Researcher: The target is an immunity protein 35 domain-containing protein from Leptospira weilii: MDLIAATEVAKQFIARQNTHDLALNGIPLEHGHVFSFNYNSAKYLSTNKFSDMLVGHGPCLIDKSTEEVIEYGSAFSVEHAVQDYCLKMGYIKTNPT

The starting binder is a nanobody: DVQLVESGGGLVQPGGSLRLSCAASGDISRIQVMGWYRQAPGKQRELVATISSDGDTDYADSVKGRFTISRDNAKNTVYLQMNSLRPEDTAVYYCNANARISLIFFQEYWGQGTLVTVSS

Predicted structure:
């Protein structure tokens, strides 16, 4: 899966949400085994006001091998979500400090 | 593509004032909102102030009443007037813009940052 395919997956994902006018915030970012992307309401992305923010959303991942979208909660940073998913799938291993 | 260039940072005493500028150039017609973020050493980047293309503004609670964001549309420049500066305002200040590239796609742009130091 390349960036063009990942971008299309992200666009189709937000189109299916059947709520609010959603938009992608930037192109997907590659993290080895996954891409990450973020979305919010188009209103929030146009104003950057907290009152326009779609709450409860966190980073989304796309698994490059399965092409599935995994949605994380707002408590996760992109970095934490990538690490959590890749550890669960066995793509990476924990290392001691 | 959009380029953002900050200026106006420097060293100032507590209680002093500074005015930051952010000049936007390139494909600026699609910009929907501009603003200022700051990052102190060892801290996460935080929102300071925003101004939408309609002139609507918002501020972080920590700067309300002390900082004012404004825009000069003729110069495509956004300003941050910082008054009553405190040591905790010491940070690198970044200009930010969000442009609507298509119906469902926004692109974020950042400046290189300007250092503000508030110290006795």
């Amino acid at each position: 899966m390349d960036l063009i395919a990942a971008t299309e997956v992200a666009k189709q994902f937000i189109a299916r949400q059947n709520t609010h006018d959603l938009a992608l915030n930037g192109i997907p970012l590659e993290h080895g085994h996954v891409f990450s992307f973020n979305y919010n309401s188009a209103k929030y992305l146009s104003t950057n006001k907290f009152s326009d923010m779609l709450v409860g959303h966190g980073p989304c991942l796309i698994d490059k091998s399965t092409e599935e979208v995994i949605e994380y909660g707002s408590a996760f940073s992109v970095e934490h979500a990538v690490q959590d998913y890749c550890l669960k799938m066995g793509y990476i291993k924990t290392n001691p400090t | 593509d959009v380029q953002l260039v900050e200026s106006g940072g420097g060293l100032v005493q507590p209680g002093g004032s500074l005015r930051l500028s952010c000049a936007a150039s390139g494909d600026i017609s699609r910009i929907q909102v501009m603003g200022w973020y700051r990052q102190a050493p060892g801290k996460q980047r935080e929102l300071v102030a925003t101004i939408s293309s309609d002139g609507d503004t918002d501020y972080a609670d920590s700067v309300k009443g002390r900082f004012t964001i404004s825009r000069d549309n003729a110069k495509n420049t956004v300003y941050l007037q910082m008054n009553s500066l405190r040591p905790e305002d010491t940070a690198v200040y970044y200009c930010n813009a969000n442009a609507r590239i298509s119906l469902i796609f926004f692109q974020e742009y950042w400046g290189q940052g300007t250092l503000v130091t508030v110290s006795s």

Where do they meet?

Modeller: On a patch of target helices, strands and loops. Numbering each chain sequentially, the binder's CDR3 residues Ile104, Phe105 and Phe106 lie along target Ala23 to Ile27, with backbone hydrogen bonds to Leu24 and Gly26. CDR1 touches target Ser46 to Asn48, and CDR2 meets Lys49. All structures and outcomes here are computed, not measured.

Researcher: What happens to binding when the binder carries Asn98Arg?

Modeller: It probably improves, and this becomes the baseline. The CDR3 residue keeps its hydrogen bond to the backbone of target Leu45. Arginine's longer reach adds packing on Leu45 and a hydrogen bond to Asn48, plausibly explaining the gain.

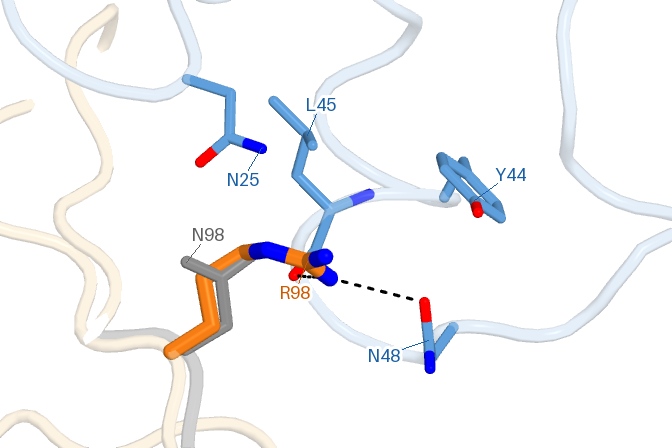
Asn98Arg, old side chain gray and new orange, with target Leu45 and Asn48 in blue. Only one of the repeated predictions is pictured each time, with dashes for its possible hydrogen bonds; the text follows the consensus of the predictions, so the two can differ.

Researcher: Would Val33Leu + Phe106Gln mature affinity?

Modeller: No, predicted affinity erodes sharply, and no reliable pose emerges. Val33 in CDR1 normally touches target Ser46 to Asn48, while Phe106 rests against Ala23, Ala42, Leu45 and Ser46. Polar glutamine may suit that largely nonpolar surface poorly, but either edit could be responsible.

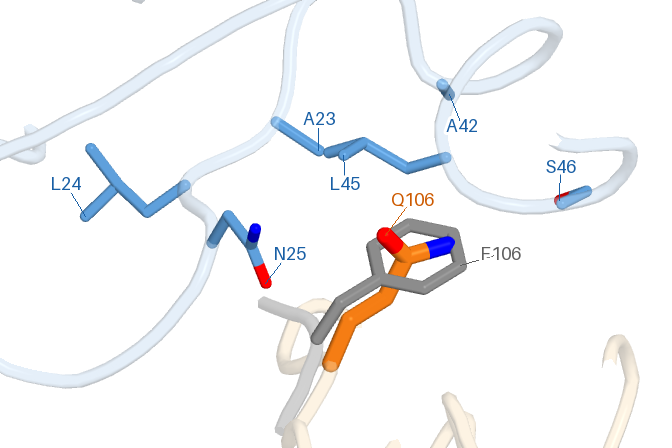
Phe106Gln laid onto the earlier pose, near target Ala23, Ala42 and Leu45.

Researcher: Does Ile104Asn + Phe106Glu represent an improvement?

Modeller: No, a large predicted regression, again without a trustworthy pose. Ile104's packing on target Lys11 and Phe106's nonpolar contacts both depend on hydrophobic side chains, and burying polar replacements is probably costly.

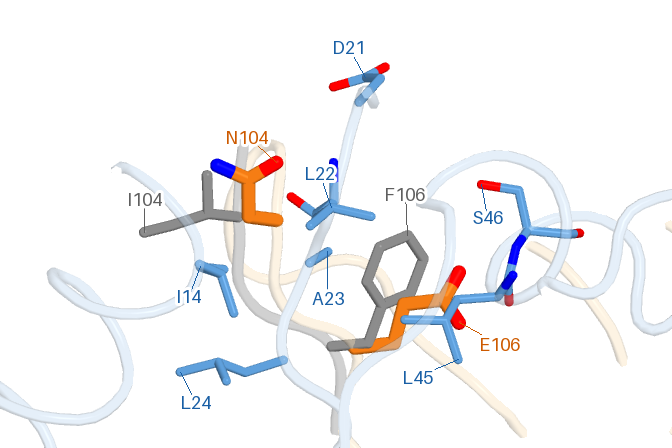
Ile104Asn + Phe106Glu laid onto the earlier pose, near target Ala23, Leu24 and Leu45.

Researcher: What happens with Gln32Lys + Ile104Trp?

Modeller: Binding probably improves, so both join the baseline. Lys32 touches target Ser46 just as glutamine does. Trp104 extends the packing from target Lys11 to Ile14 and Ala15, and binder Phe105 gains Thr7 and Lys11, though binder Asp56 loses packing on Lys49. Broader helix coverage may help, but neither edit is isolated.

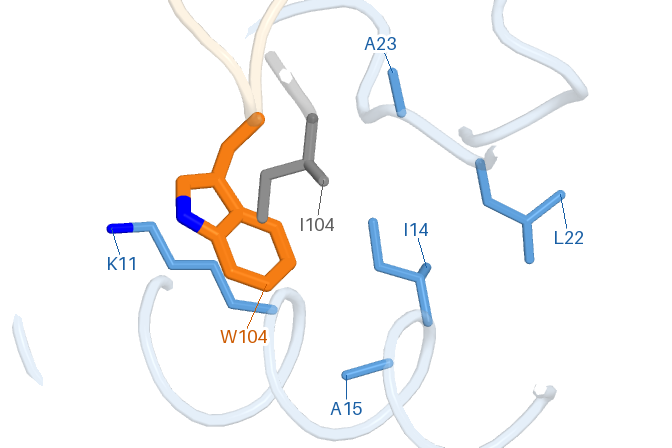
Ile104Trp beside target Lys11, Ile14 and Ala15.

Researcher: Would Asp56Ile + Glu108Ile count as affinity maturation?

Modeller: No, modelled affinity falls steeply. Ile108 still packs against target Asn25, but Ile56 cannot form aspartate's salt bridge with target Lys49, a likely cost. Binder Tyr37 also loses its hydrogen bond to target Asn48.

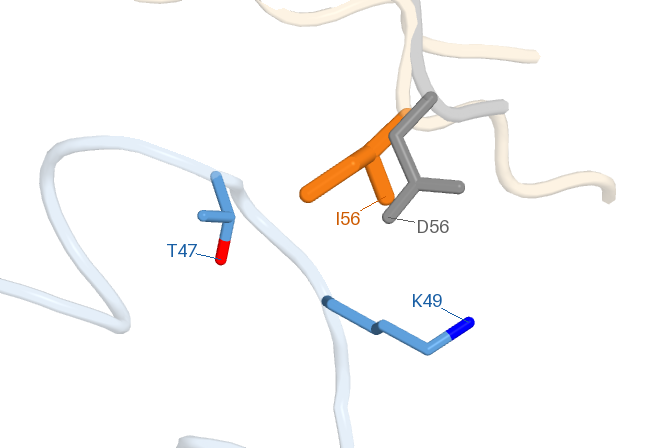
Asp56Ile near target Thr47 and Lys49.

Researcher: Is Met34Thr + Phe105Leu an improvement?

Modeller: Yes, a predicted improvement, and the new baseline. Position 34 makes no steady contact either way. Leu105 keeps target Leu24, Gly26 and Ile27 but releases Thr7 and Lys11, while binder Trp104 trades Ile14 and Ala15 for Thr7 and Leu24. The smaller neighbour may let tryptophan settle better.

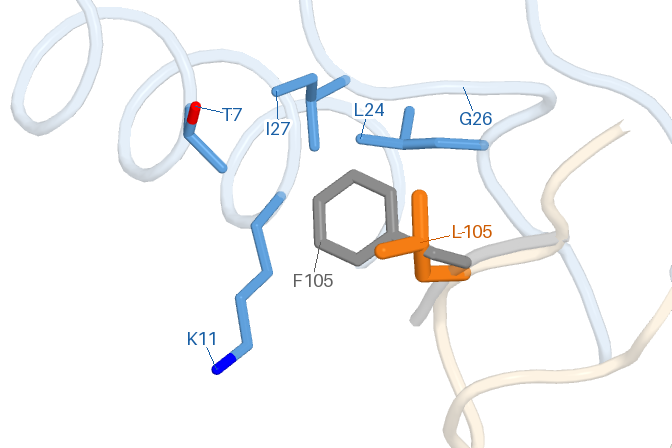
Phe105Leu with target Leu24, Gly26 and Ile27.

Researcher: How does binding respond to Asp58Glu + Phe106Ile?

Modeller: It probably deteriorates greatly. Position 58 in CDR2 goes from no steady contact to grazing target Lys49. Ile106 keeps the backbone bonds but loses target Ser46. Binder Arg98 also loses its bond to Leu45, and binder Glu108 lets go of Asn25.

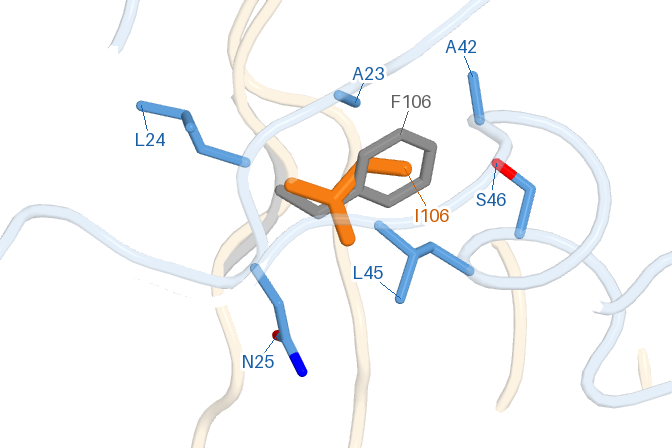
Phe106Ile among target Ala23, Ala42, Leu45 and Ser46.

Researcher: Would Asp58Glu alone mature affinity?

Modeller: No, predicted affinity stays about flat, and the baseline stands. Glu58 packs on target Lys49 and binder Thr50 gains a hydrogen bond to Asn48, but binder Arg100 loses its salt bridge with target Asp21. This points to Phe106Ile as the previous round's problem.

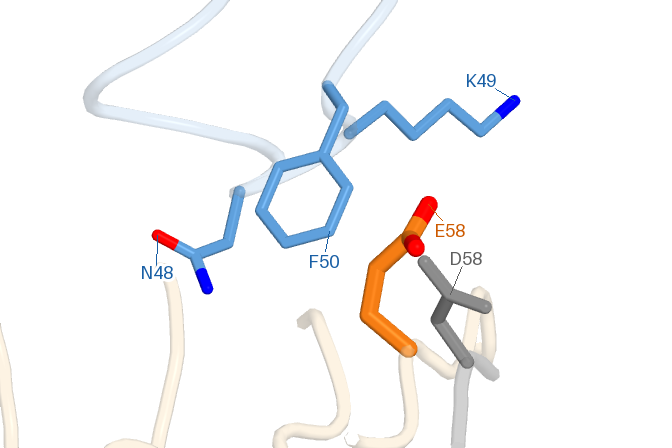
Asp58Glu near target Asn48 and Lys49.

Researcher: Does Ser52Thr + Leu103Glu improve binding?

Modeller: Yes, it is predicted to, and both carry forward. In CDR2, serine only brushes target Ser46, whereas threonine, with its extra methyl, packs on Thr47. Position 103 stays at the fringe of target Leu22 and Ala23, so contacts reveal nothing about its share.

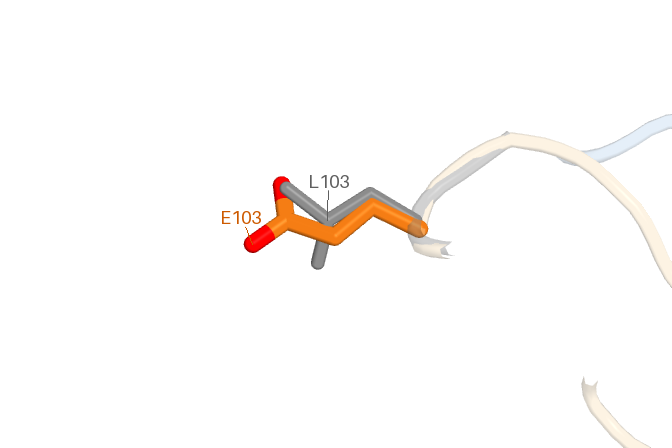
Leu103Glu, with no target residue close enough to draw.

Researcher: What happens with Trp104Val + Leu105Phe?

Modeller: Binding probably deteriorates. Val104 keeps target Lys11 but loses packing on Thr7 and Leu24. Phe105 reaches Thr7 and Lys11 again, apparently without compensating, which suggests the large ring serves better at 104.

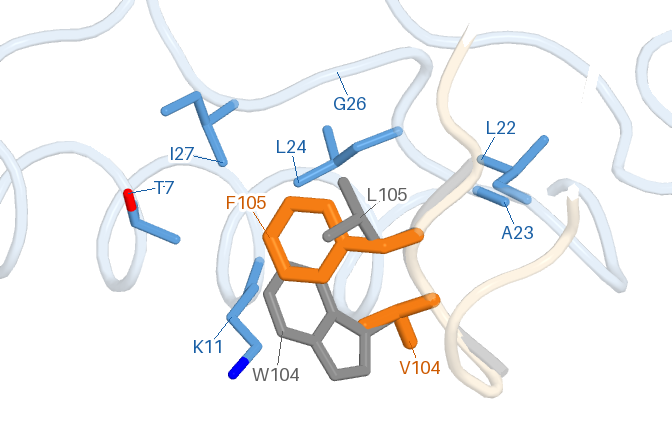
Trp104Val + Leu105Phe with target Thr7, Lys11 and Leu24.

Researcher: Would Arg98Tyr + Phe106Leu be affinity-maturing?

Modeller: No, expected affinity drops heavily, with no dependable pose. The edits remove both the arginine that bonds to target Leu45 and Asn48 and the ring beside Leu45, so blame cannot be divided.

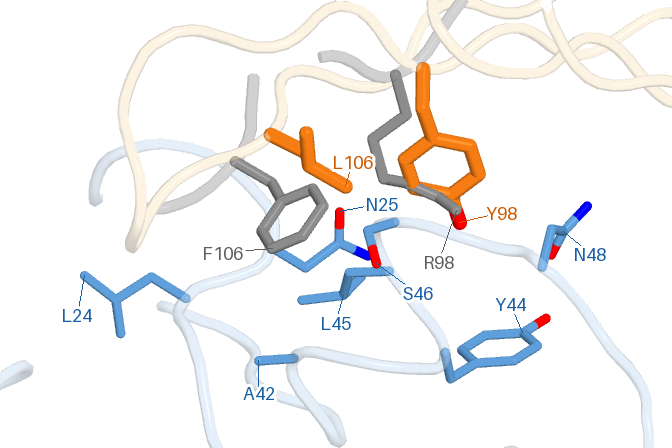
Arg98Tyr + Phe106Leu with target Ala42, Leu45 and Asn48.

Researcher: Does Thr52Ile + Leu105Gly represent an improvement?

Modeller: No, a large predicted regression. Ile52 still meets target Thr47, but glycine gives up leucine's packing on Leu24, Gly26 and Ile27, and binder Trp104 slips from Thr7 and Leu24 toward Ala15. Leucine may both cover the target and brace its neighbour.

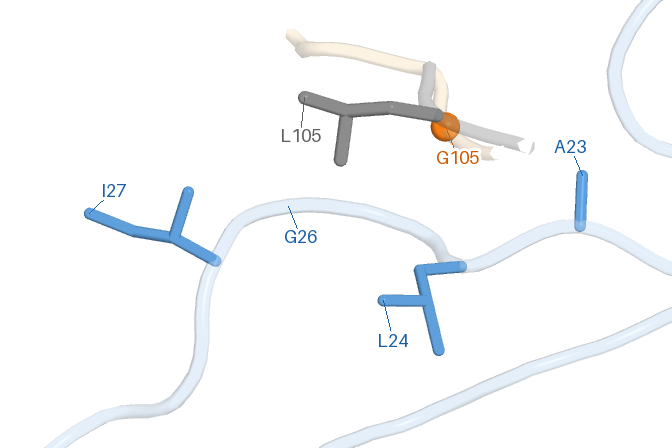
Leu105Gly near target Leu24, Gly26 and Ile27.

Researcher: What does Phe106Ala do to binding?

Modeller: Binding probably deteriorates. The backbone bonds and target Leu45 contact survive, but Ala23, Ala42 and Ser46 are lost, suggesting the ring's packing matters in itself. The contacts don't fully explain why alanine costs less than the isoleucine variant.

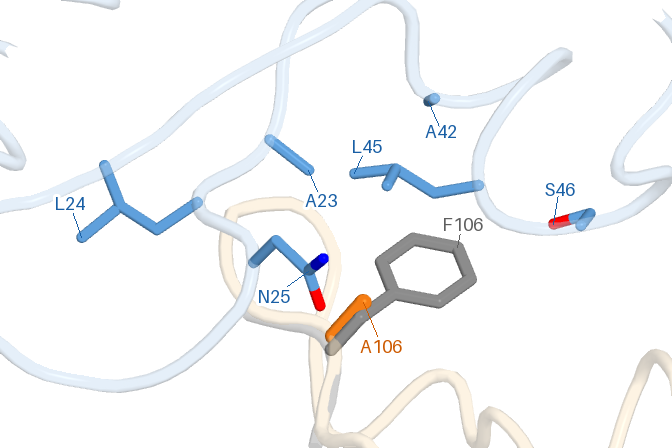
Phe106Ala among target Ala23, Ala42, Leu45 and Ser46.

Researcher: Would Asp56Ala + Trp104Phe mature affinity?

Modeller: No, computed affinity erodes. Ala56 forfeits the salt bridge to target Lys49, and Phe104 packs on Ile14 instead of Thr7, Lys11 and Leu24. Either loss could matter.

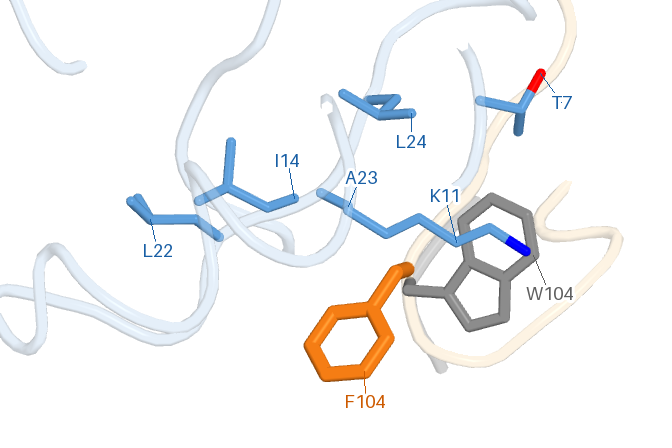
Trp104Phe with target Thr7, Lys11, Ile14 and Leu24.

Researcher: Is Thr52His + Trp104Lys an improvement?

Modeller: No, a predicted regression. His52 keeps target Thr47 and adds a hydrogen bond to Ser46's backbone, while Lys104 touches Ile14 and forms a salt bridge with Asp21. These polar gains apparently fail to offset losing tryptophan's broad packing, or histidine's bulk may hurt.

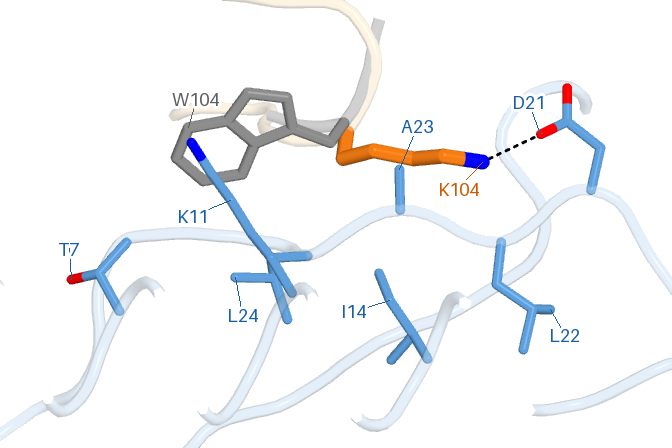
Trp104Lys with target Lys11, Ile14 and Asp21.

Researcher: What happens with Val33Gly + Phe106His?

Modeller: Binding probably deteriorates severely. Glycine loses valine's packing on target Ser46 and Thr47. His106 retains Ala23, Ala42 and Leu45 but not Ser46, and its more polar ring may fit less comfortably. Both edits loosen the hold on the same helix.

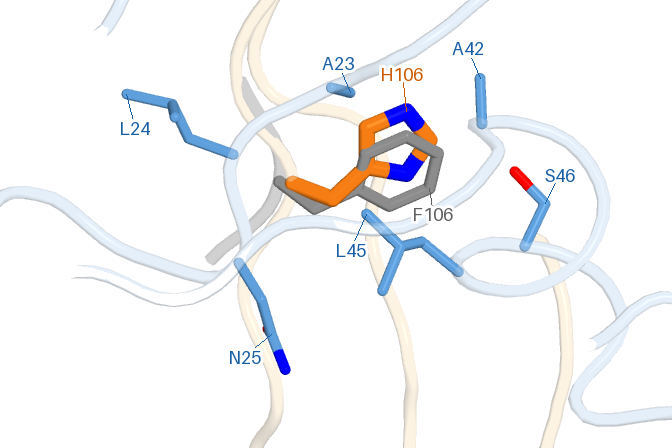
Phe106His among target Ala23, Ala42, Leu45 and Ser46.

Researcher: Would Thr52Lys be an affinity-maturing change?

Modeller: No, predicted affinity declines. Lysine keeps the target Thr47 contact but brings a positive charge near target Lys49, so repulsion is a likely cause.

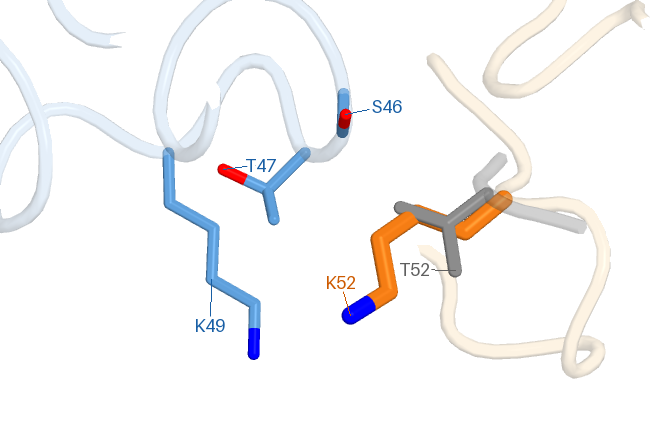
Thr52Lys near target Thr47 and Lys49.

Researcher: Does Thr52Tyr represent an improvement?

Modeller: No, a large predicted regression. Tyrosine adds target Asn48 to the Thr47 contact, but binder Val33 loses Ser46 and binder Thr50 loses Asn48. The ring seems to crowd its neighbours off the target.

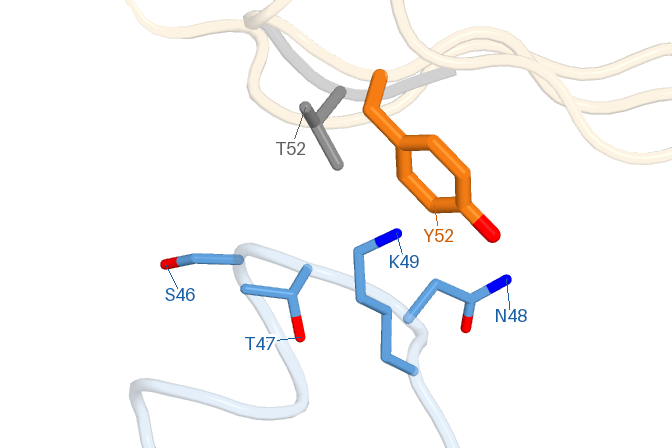
Thr52Tyr with target Ser46, Thr47 and Asn48.

Researcher: Which design comes out best?

Modeller: The baseline carrying Gln32Lys + Met34Thr + Ser52Thr + Asn98Arg + Leu103Glu + Ile104Trp + Phe105Leu. It is predicted to bind far better than the start, with a confidently modelled interface.

Its sequence is: DVQLVESGGGLVQPGGSLRLSCAASGDISRIKVTGWYRQAPGKQRELVATITSDGDTDYADSVKGRFTISRDNAKNTVYLQMNSLRPEDTAVYYCNARARISEWLFQEYWGQGTLVTVSS

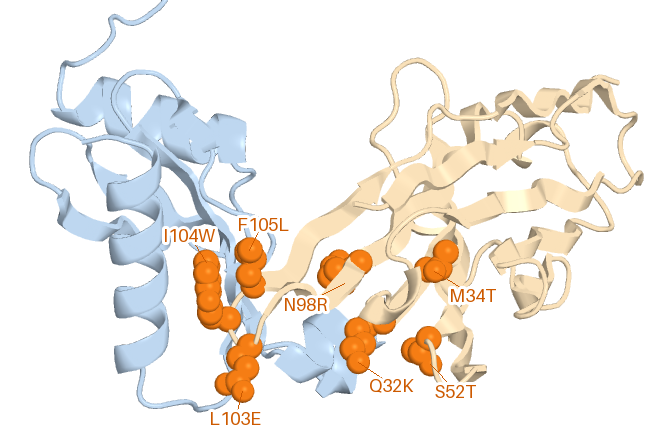
The final complex, target pale blue and binder pale orange, with side chains that differ from the start as orange spheres.

Researcher: So what does this target want from a binder?

Modeller: The predictions favor a hydrophobic CDR3 stretch whose backbone bonds to target Leu24 and Gly26. That means broad Trp104 against target Thr7, Lys11 and Leu24, smaller Leu105 over Leu24, Gly26 and Ile27, and Phe106 against Ala23, Ala42, Leu45 and Ser46. Every variant replacing Phe106 fares worse, though only alanine appears as a lone edit.

Around that core, they favor long, hydrogen-bonding Arg98 toward target Leu45 and Asn48, compact Val33 and Thr52 on target Thr47, and acidic Asp56 opposite target Lys49. The evidence for 33, 56, 104 and 105 comes from paired edits. Position 58 accepts either acid.

They disfavor shrinking 104, stripping the side chain from 105, making the hydrophobic stretch polar, dropping the salt bridge at 56, and placing positive charge or a bulky ring at 52.